Researcher: The target is a MutT/NUDIX family NTP pyrophosphohydrolase from Rhizobium.

Target sequence: MLEHTPEFQSVLRHRLPDIPQAGAVCLRRTGQDVEILLVGSKRNGRWGLPKGHIEGSETTYAAAEREAFEEAGIRGKVSVRPFGDFTYFKGADMQRYKVTSHILHVTSVADTFPEYKTRETRWFLINDAAIEAGQPGLRALLKRLLLEASTSGNLSRAMTDFEVAPIWYDP

Starting minibinder: SNAADYSPAERAELLALAQEFAASLRRRGDPRALYVEEVIDAFLHGDPDDPDDDPAEPSPRKVEFVKEPADIYVKNYRGQ

Backbone model:
Amino acid sequence: MLEHTPEFQSVLRHRLPDIPQAGAVCLRRTGQDVEILLVGSKRNGRWGLPKGHIEGSETTYAAAEREAFEEAGIRGKVSVRPFGDFTYFKGADMQRYKVTSHILHVTSVADTFPEYKTRETRWFLINDAAIEAGQPGLRALLKRLLLEASTSGNLSRAMTDFEVAPIWYDP
Amino acid sequence: SNAADYSPAERAELLALAQEFAASLRRRGDPRALYVEEVIDAFLHGDPDDPDDDPAEPSPRKVEFVKEPADIYVKNYRGQ
Repeated sequence: MLEHTPEFQSVLRHRLPDIPQAGAVCLRRTGQDVEILLVGSKRNGRWGLPKGHIEGSETTYAAAEREAFEEAGIRGKVSVRPFGDFTYFKGADMQRYKVTSHILHVTSVADTFPEYKTRETRWFLINDAAIEAGQPGLRALLKRLLLEASTSGNLSRAMTDFEVAPIWYDP
Repeated sequence: SNAADYSPAERAELLALAQEFAASLRRRGDPRALYVEEVIDAFLHGDPDDPDDDPAEPSPRKVEFVKEPADIYVKNYRGQ
């Protein structure tokens, strides 16, 4: 079988670089709880992050911020350092995409925005988001966020204790 | 190779093999489990950004779908 030749396997697995994207983990506080915004996929409504391709020379944090607004009307303060990333494959060509994912603390939700009503948006408790996200890579990323929030005792601190104090925290 | 050439029965059989491979990796704590699960997810659900992509229909694009559980996943564990 051709699939068993070392040369074929090596070329297949190492020749296709991941296609870069950026996405936003949009967080808001509801009392003692933290919620994450997820958007329904265009194809079948499976829950995922607001995400998309990186345009021009923008940073991944700028792309994440832009996509959060374009897809969900979310405005807020985005972390410069990524929280992490997840991967997924698209369709029949099996191209792999890597979504660099940034925490975004939500300050407001706009009444209208570029993709208004093209996707369902929904707020999930963090525990529920880690279960309900459609893509396995995203579920793994959100489970890591949940674990880090649990061990630190405060989700806001798990974001970037060493980089930027959130505006809503008065130093 | 080209996954568009598989019959529905062949696709179902390959899916079952891939799912068992992912489960086996998961039981062993092998980090490749996530990679195989991501491949399976794409096979089942298609392109999330394309509302017209139906994973049950043949794709006109050339598609490579490995026929053995190990071939769904890079055999080289170096992650390169």

Modeller: All structures and changes in binding here come from computation, not measurement.

Researcher: The first trial is Pro48→Asp in a binder loop. The proline contacts target Tyr88 and makes backbone hydrogen bonds with target Lys42 and Arg43. What happens?

Modeller: Predicted binding is unchanged, so the starting design remains the parent. The aspartate pairs with target Arg46, but the binder shifts and its Asp47 and Asp49 lose salt bridges to target Lys90. These changes may cancel.

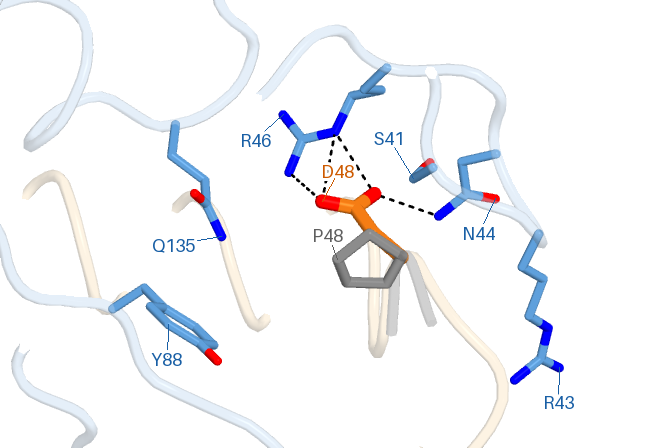
Pro48→Asp, with the old side chain gray, the new one orange and target residues, including Arg43 and Arg46, blue. Throughout, dashed lines are the polar contacts of just the one model drawn; the text counts only contacts that most of the models share.

Researcher: And Ala22→Lys, in the binder's first helix, where alanine has no lasting target contact?

Modeller: A predicted loss. Lysine makes none either, while the binder moves and its Tyr35 leaves target Arg96. The effect is presumably indirect.

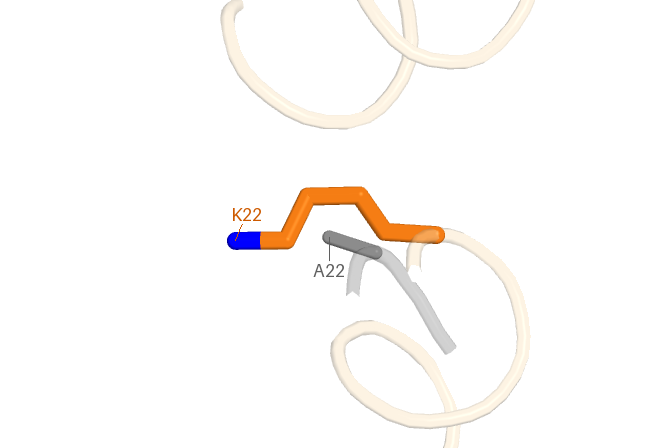
Ala22→Lys, with no target residue near enough to draw.

Researcher: In the binder's second helix, Glu37 rests against target Pro136. What about Glu37→Tyr?

Modeller: It is predicted to be very damaging, and no reliable binding arrangement emerges. The ring may be too bulky here, though there are no contacts to check that against.

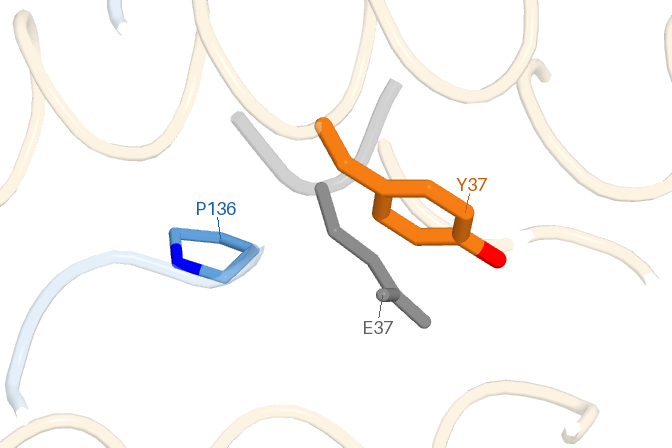
Glu37→Tyr beside target Pro136.

Researcher: What about Arg32→Leu + Pro48→Asp? The second-helix arginine has no stable target contact, and the proline lies by target Lys42, Arg43 and Tyr88.

Modeller: The pair is predicted to be tolerated, without displacing the parent. Leucine only grazes target Leu12, and aspartate grazes target Ser41 and Arg43. Binder Asp47 trades target Lys90 for Arg43 as its salt-bridge partner, plausibly an even exchange.

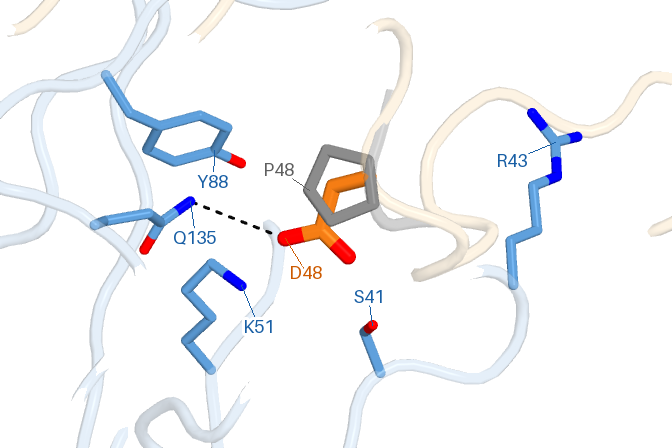
Pro48→Asp from this pair, with target residues including Ser41, Arg43 and Tyr88.

Researcher: And Pro48→Leu, replacing that proline and its backbone bonds to target Lys42 and Arg43?

Modeller: Predicted binding is reduced. Leucine finds no lasting partner, and the loop's salt bridges to target Lys90 disappear. Aspartate lost those too, but probably compensated through other polar contacts.

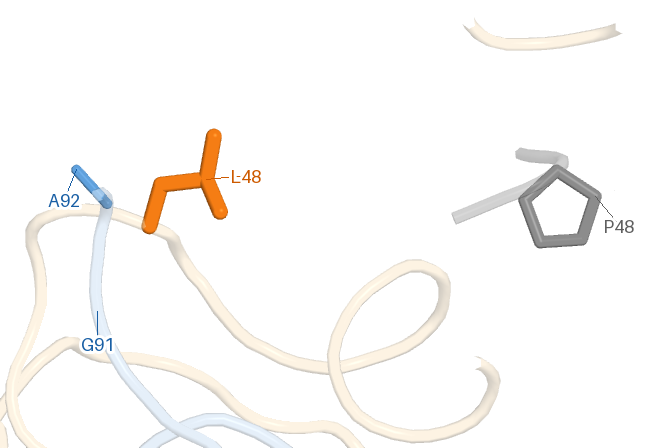
Pro48→Leu near target Gly91 and Ala92, with the old binder overlaid on the new pose.

Researcher: Further along the binder loop, Asp52 just brushes target Arg43. How does Asp52→Phe fare?

Modeller: It is computed to be unfavorable. Phenylalanine gets no better grip, and binder Pro48 loses its backbone bonds to target Lys42 and Arg43. Replacing an acid with a greasy ring may unsettle the loop against this basic patch.

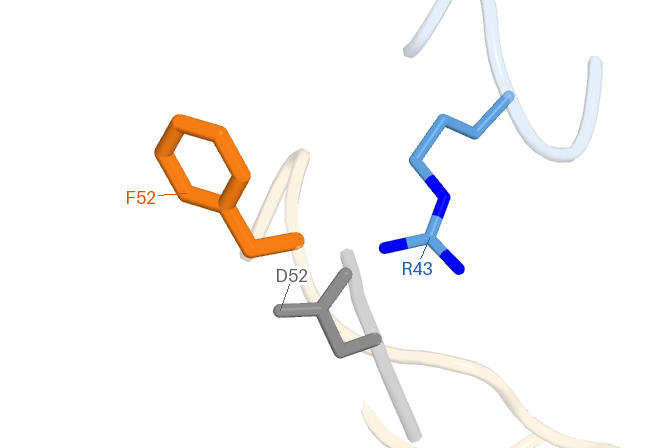
Asp52→Phe by target Arg43, with the old binder superimposed on the new pose.

Researcher: His45, in the binder's second helix, lies against target Arg46 and has a backbone hydrogen bond with target Arg43. What does His45→Asn do?

Modeller: It brings a predicted loss. Asparagine keeps the same partners, although the binder shifts, so the contacts leave this unexplained.

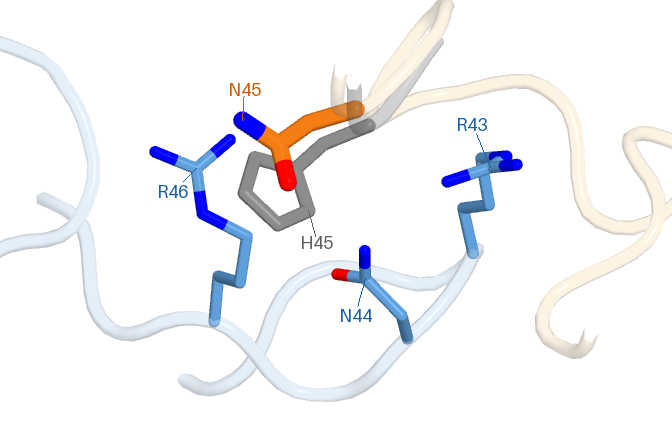
His45→Asn with target Arg43, Asn44 and Arg46.

Researcher: In the binder's third helix, Lys62 hardly reaches target Ala92. What about Lys62→Arg?

Modeller: A large predicted gain, and this becomes the parent. Arginine lies against target Met94. The binder repositions, bringing its Ser59 onto target Ala92, its Arg61 onto target Met94 and its Phe65 onto target Phe89. With the charge unchanged, this broader packing is the likely benefit.

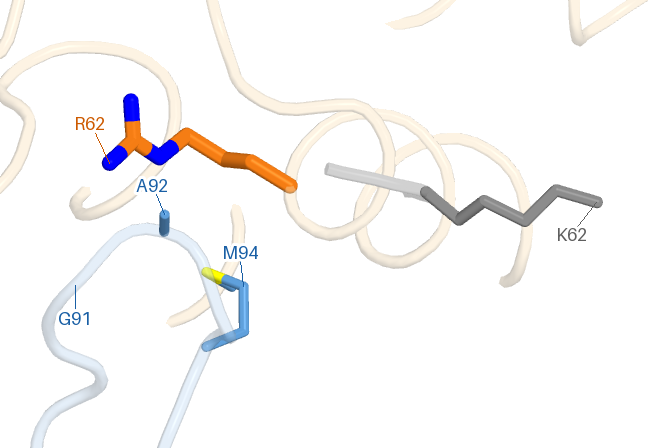
Lys62→Arg near target Gly91, Ala92 and Met94, with the old binder overlaid on the new pose.

Researcher: In this parent, binder His45 still leans on target Arg46. And His45→Glu?

Modeller: Predicted binding is sharply reduced, with no dependable model of the complex. An acid beside arginine sounds attractive, but since asparagine also fared worse, histidine's ring may be what suits this spot.

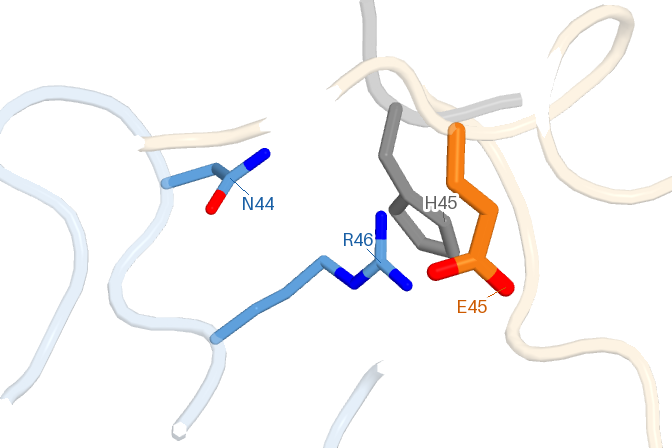
His45→Glu beside target Asn44 and Arg46.

Researcher: Glu38, in the binder's second helix, hydrogen-bonds to target Thr87, contacts target Phe89 and forms a salt bridge with target Arg96. What follows from Glu38→Asp?

Modeller: A large predicted loss. Aspartate retains the hydrogen bond and ring contact but loses the salt bridge, and binder Ser59 comes away from target Ala92. One carbon shorter, the acid probably cannot reach all of glutamate's partners.

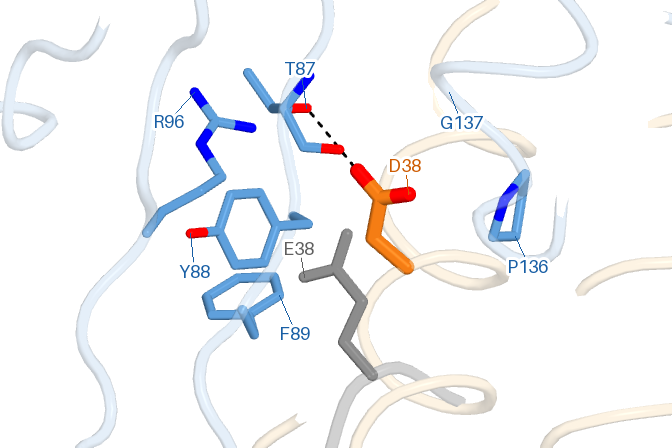
Glu38→Asp with target residues including Thr87, Phe89 and Arg96.

Researcher: Binder Arg32 now touches target Phe8 and Leu12 and hydrogen-bonds to the backbone of target Glu3. What about Arg32→Asn?

Modeller: Predicted binding is essentially unchanged, and the parent stays. Asparagine gives up target Leu12 but keeps the other contacts, suggesting that length and positive charge are dispensable here.

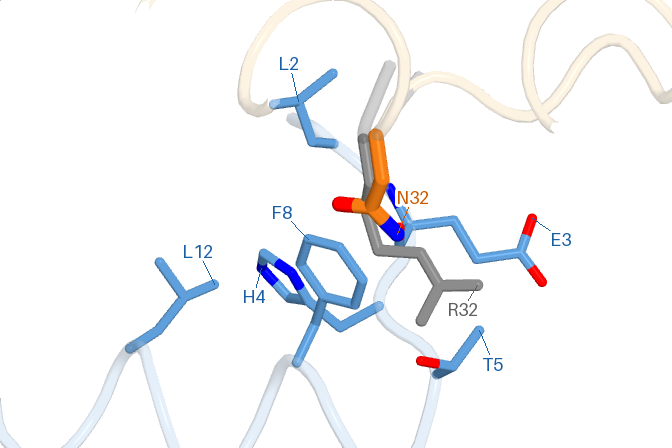
Arg32→Asn with target residues including Glu3, Phe8 and Leu12.

Researcher: And Ser59→Asp? This binder loop serine nestles against target Ala92 and hydrogen-bonds to its backbone.

Modeller: That is computed to be strongly unfavorable. Aspartate scarcely meets the alanine, binder Arg61 leaves target Asp93 and Met94, and binder Phe65 leaves target Phe89. Serine's hydroxyl can donate to a backbone carbonyl, whereas a carboxylate cannot and may be repelled by target Asp93.

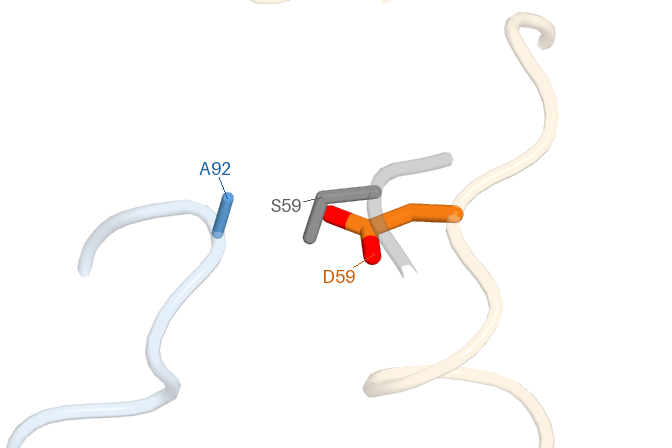
Ser59→Asp beside target Ala92.

Researcher: Phe65, in the binder's third helix, sits against target Phe89 and Met94. How does Phe65→Ser do?

Modeller: It is predicted to be severely damaging. Serine has no sustained contact, and the shifted binder also loses the salt bridge between its Glu38 and target Arg96. A small polar group likely leaves this hydrophobic patch uncovered.

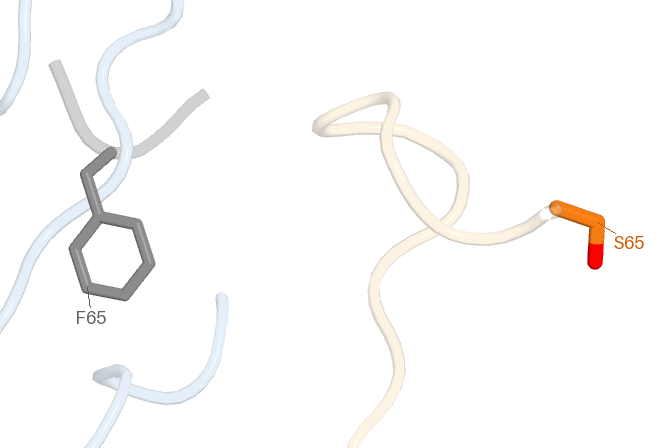
Phe65→Ser, with the old binder overlaid on the new pose and no target residue close enough to show.

Researcher: What about Arg62→Gln + Phe65→Met? Both old binder residues touch target Met94, and the phenylalanine also touches target Phe89.

Modeller: Predicted binding is improved, making this the parent. Glutamine stays on target Met94 and adds a hydrogen bond to the backbone of target Gly91. Methionine keeps phenylalanine's partners, so an aromatic ring seems unnecessary. Binder Asp53 also gains a salt bridge with target Arg43. Neither substitution appears alone, so the credit cannot be divided.

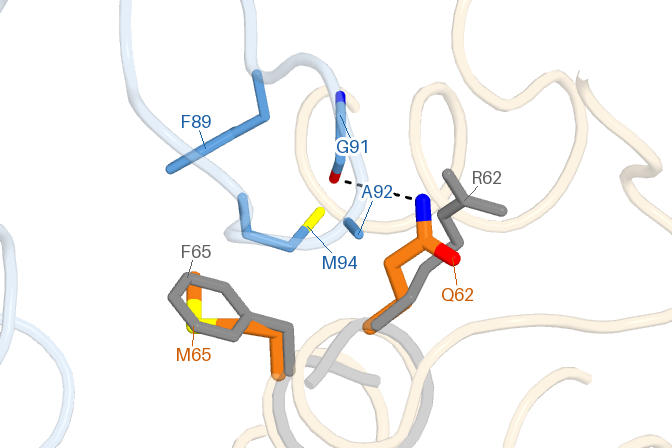
Arg62→Gln + Phe65→Met with target Phe89, Gly91, Ala92 and Met94.

Researcher: Pro55, in the binder loop, rests on target Arg43. What does Pro55→Asp give?

Modeller: A predicted loss. Aspartate forms a salt bridge with that arginine, but binder Asp53 loses its own, and binder Asp47 and Pro48 lose hydrogen bonds to the target. The new acid may simply compete with its neighbor while loosening a loop that proline stiffened.

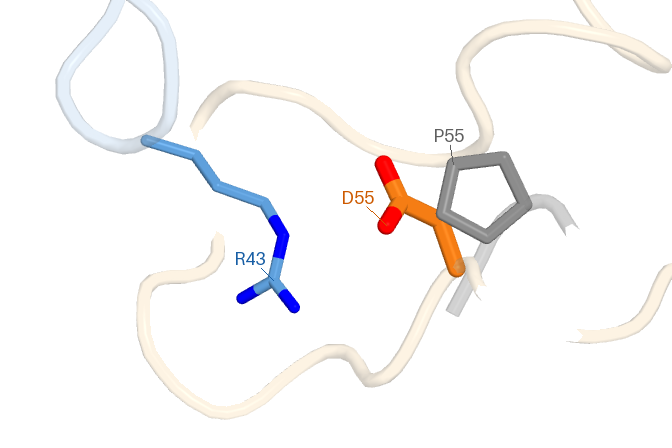
Pro55→Asp beside target Arg43.

Researcher: And Glu37→Ile + Val39→Leu, in the binder's second helix? The old residues contact target Pro136 and Phe89, respectively.

Modeller: Together they are computed to be unfavorable. Each keeps its partner, and binder Leu25 even reaches target Phe8. The contacts offer no explanation, and neither substitution can be singled out.

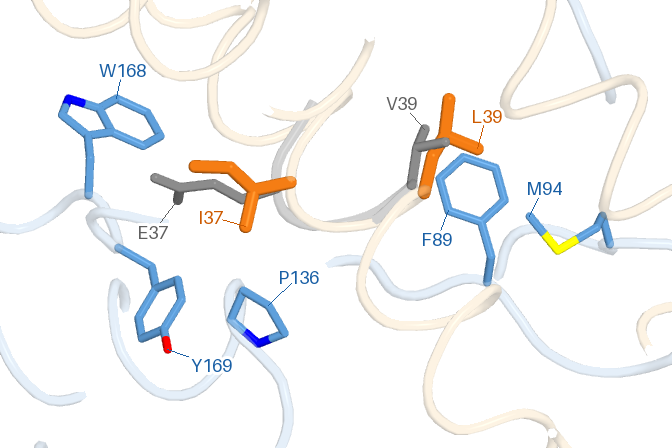
Glu37→Ile + Val39→Leu with target residues including Phe89, Met94 and Pro136.

Researcher: Lys75, in the binder's third helix, forms a salt bridge with target Glu7. What about Lys75→Tyr?

Modeller: Predicted binding is greatly reduced. Tyrosine settles against target Arg15 instead, and the binder moves, taking its Arg32 off target Phe8. The lost charge pair probably helped hold this end in place.

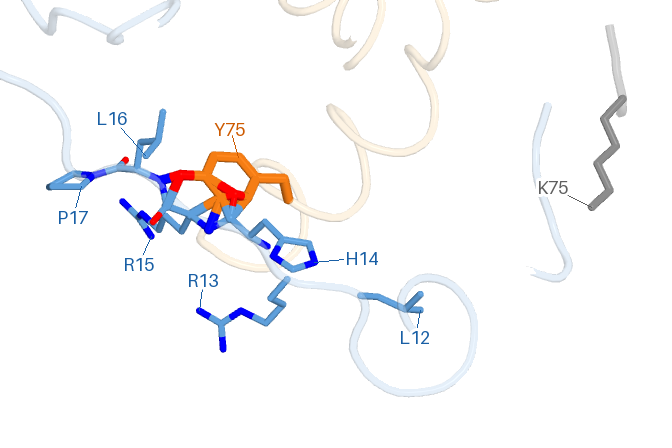
Lys75→Tyr near target Leu12 and Arg15, with the old binder superimposed on the new pose.

Researcher: Which design is best overall?

Modeller: The one carrying Lys62→Gln + Phe65→Met relative to the start, reached by way of Arg62. Its predicted binding is greatly improved, and its interface is modelled with confidence.

Final sequence: SNAADYSPAERAELLALAQEFAASLRRRGDPRALYVEEVIDAFLHGDPDDPDDDPAEPSPRQVEMVKEPADIYVKNYRGQ

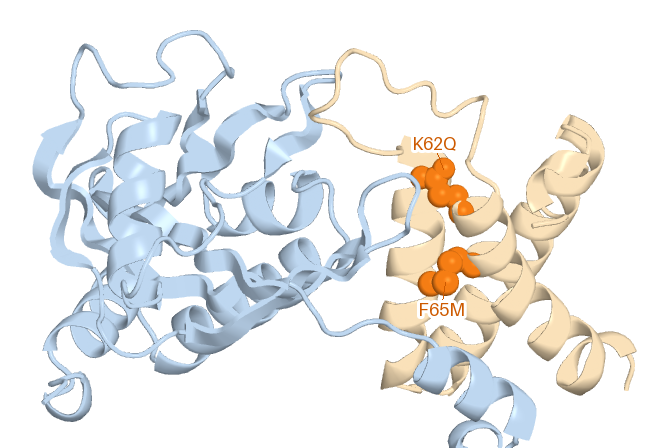
The final complex, with the target pale blue, the binder pale orange and side chains that differ from the start as orange spheres.

Researcher: What does this target want from a binder?

Modeller: The predictions favor covering target Phe89 and Met94 with a sizeable hydrophobic side chain at binder position 65, methionine or phenylalanine, with binder Tyr35, Val39 and Ala42 packing alongside. The neighboring target loop suits serine at binder position 59 and glutamine or arginine at 62.

They also favor well-placed polar partners: binder Glu38 reaching target Thr87 and Arg96, binder Lys75 pairing with target Glu7, and binder His45 against target Arg46. The binder's acidic loop complements target Arg43 and Arg119. Binder position 32 accepts asparagine, and 48 accepts aspartate in the starting design.

They argue against shortening binder Glu38, shrinking position 65 to serine, putting acids at 45, 55 or 59, placing aromatics at 37, 52 or 75, and introducing leucine at 48 or lysine at 22. A new salt bridge seems worthwhile only if the surrounding contacts survive.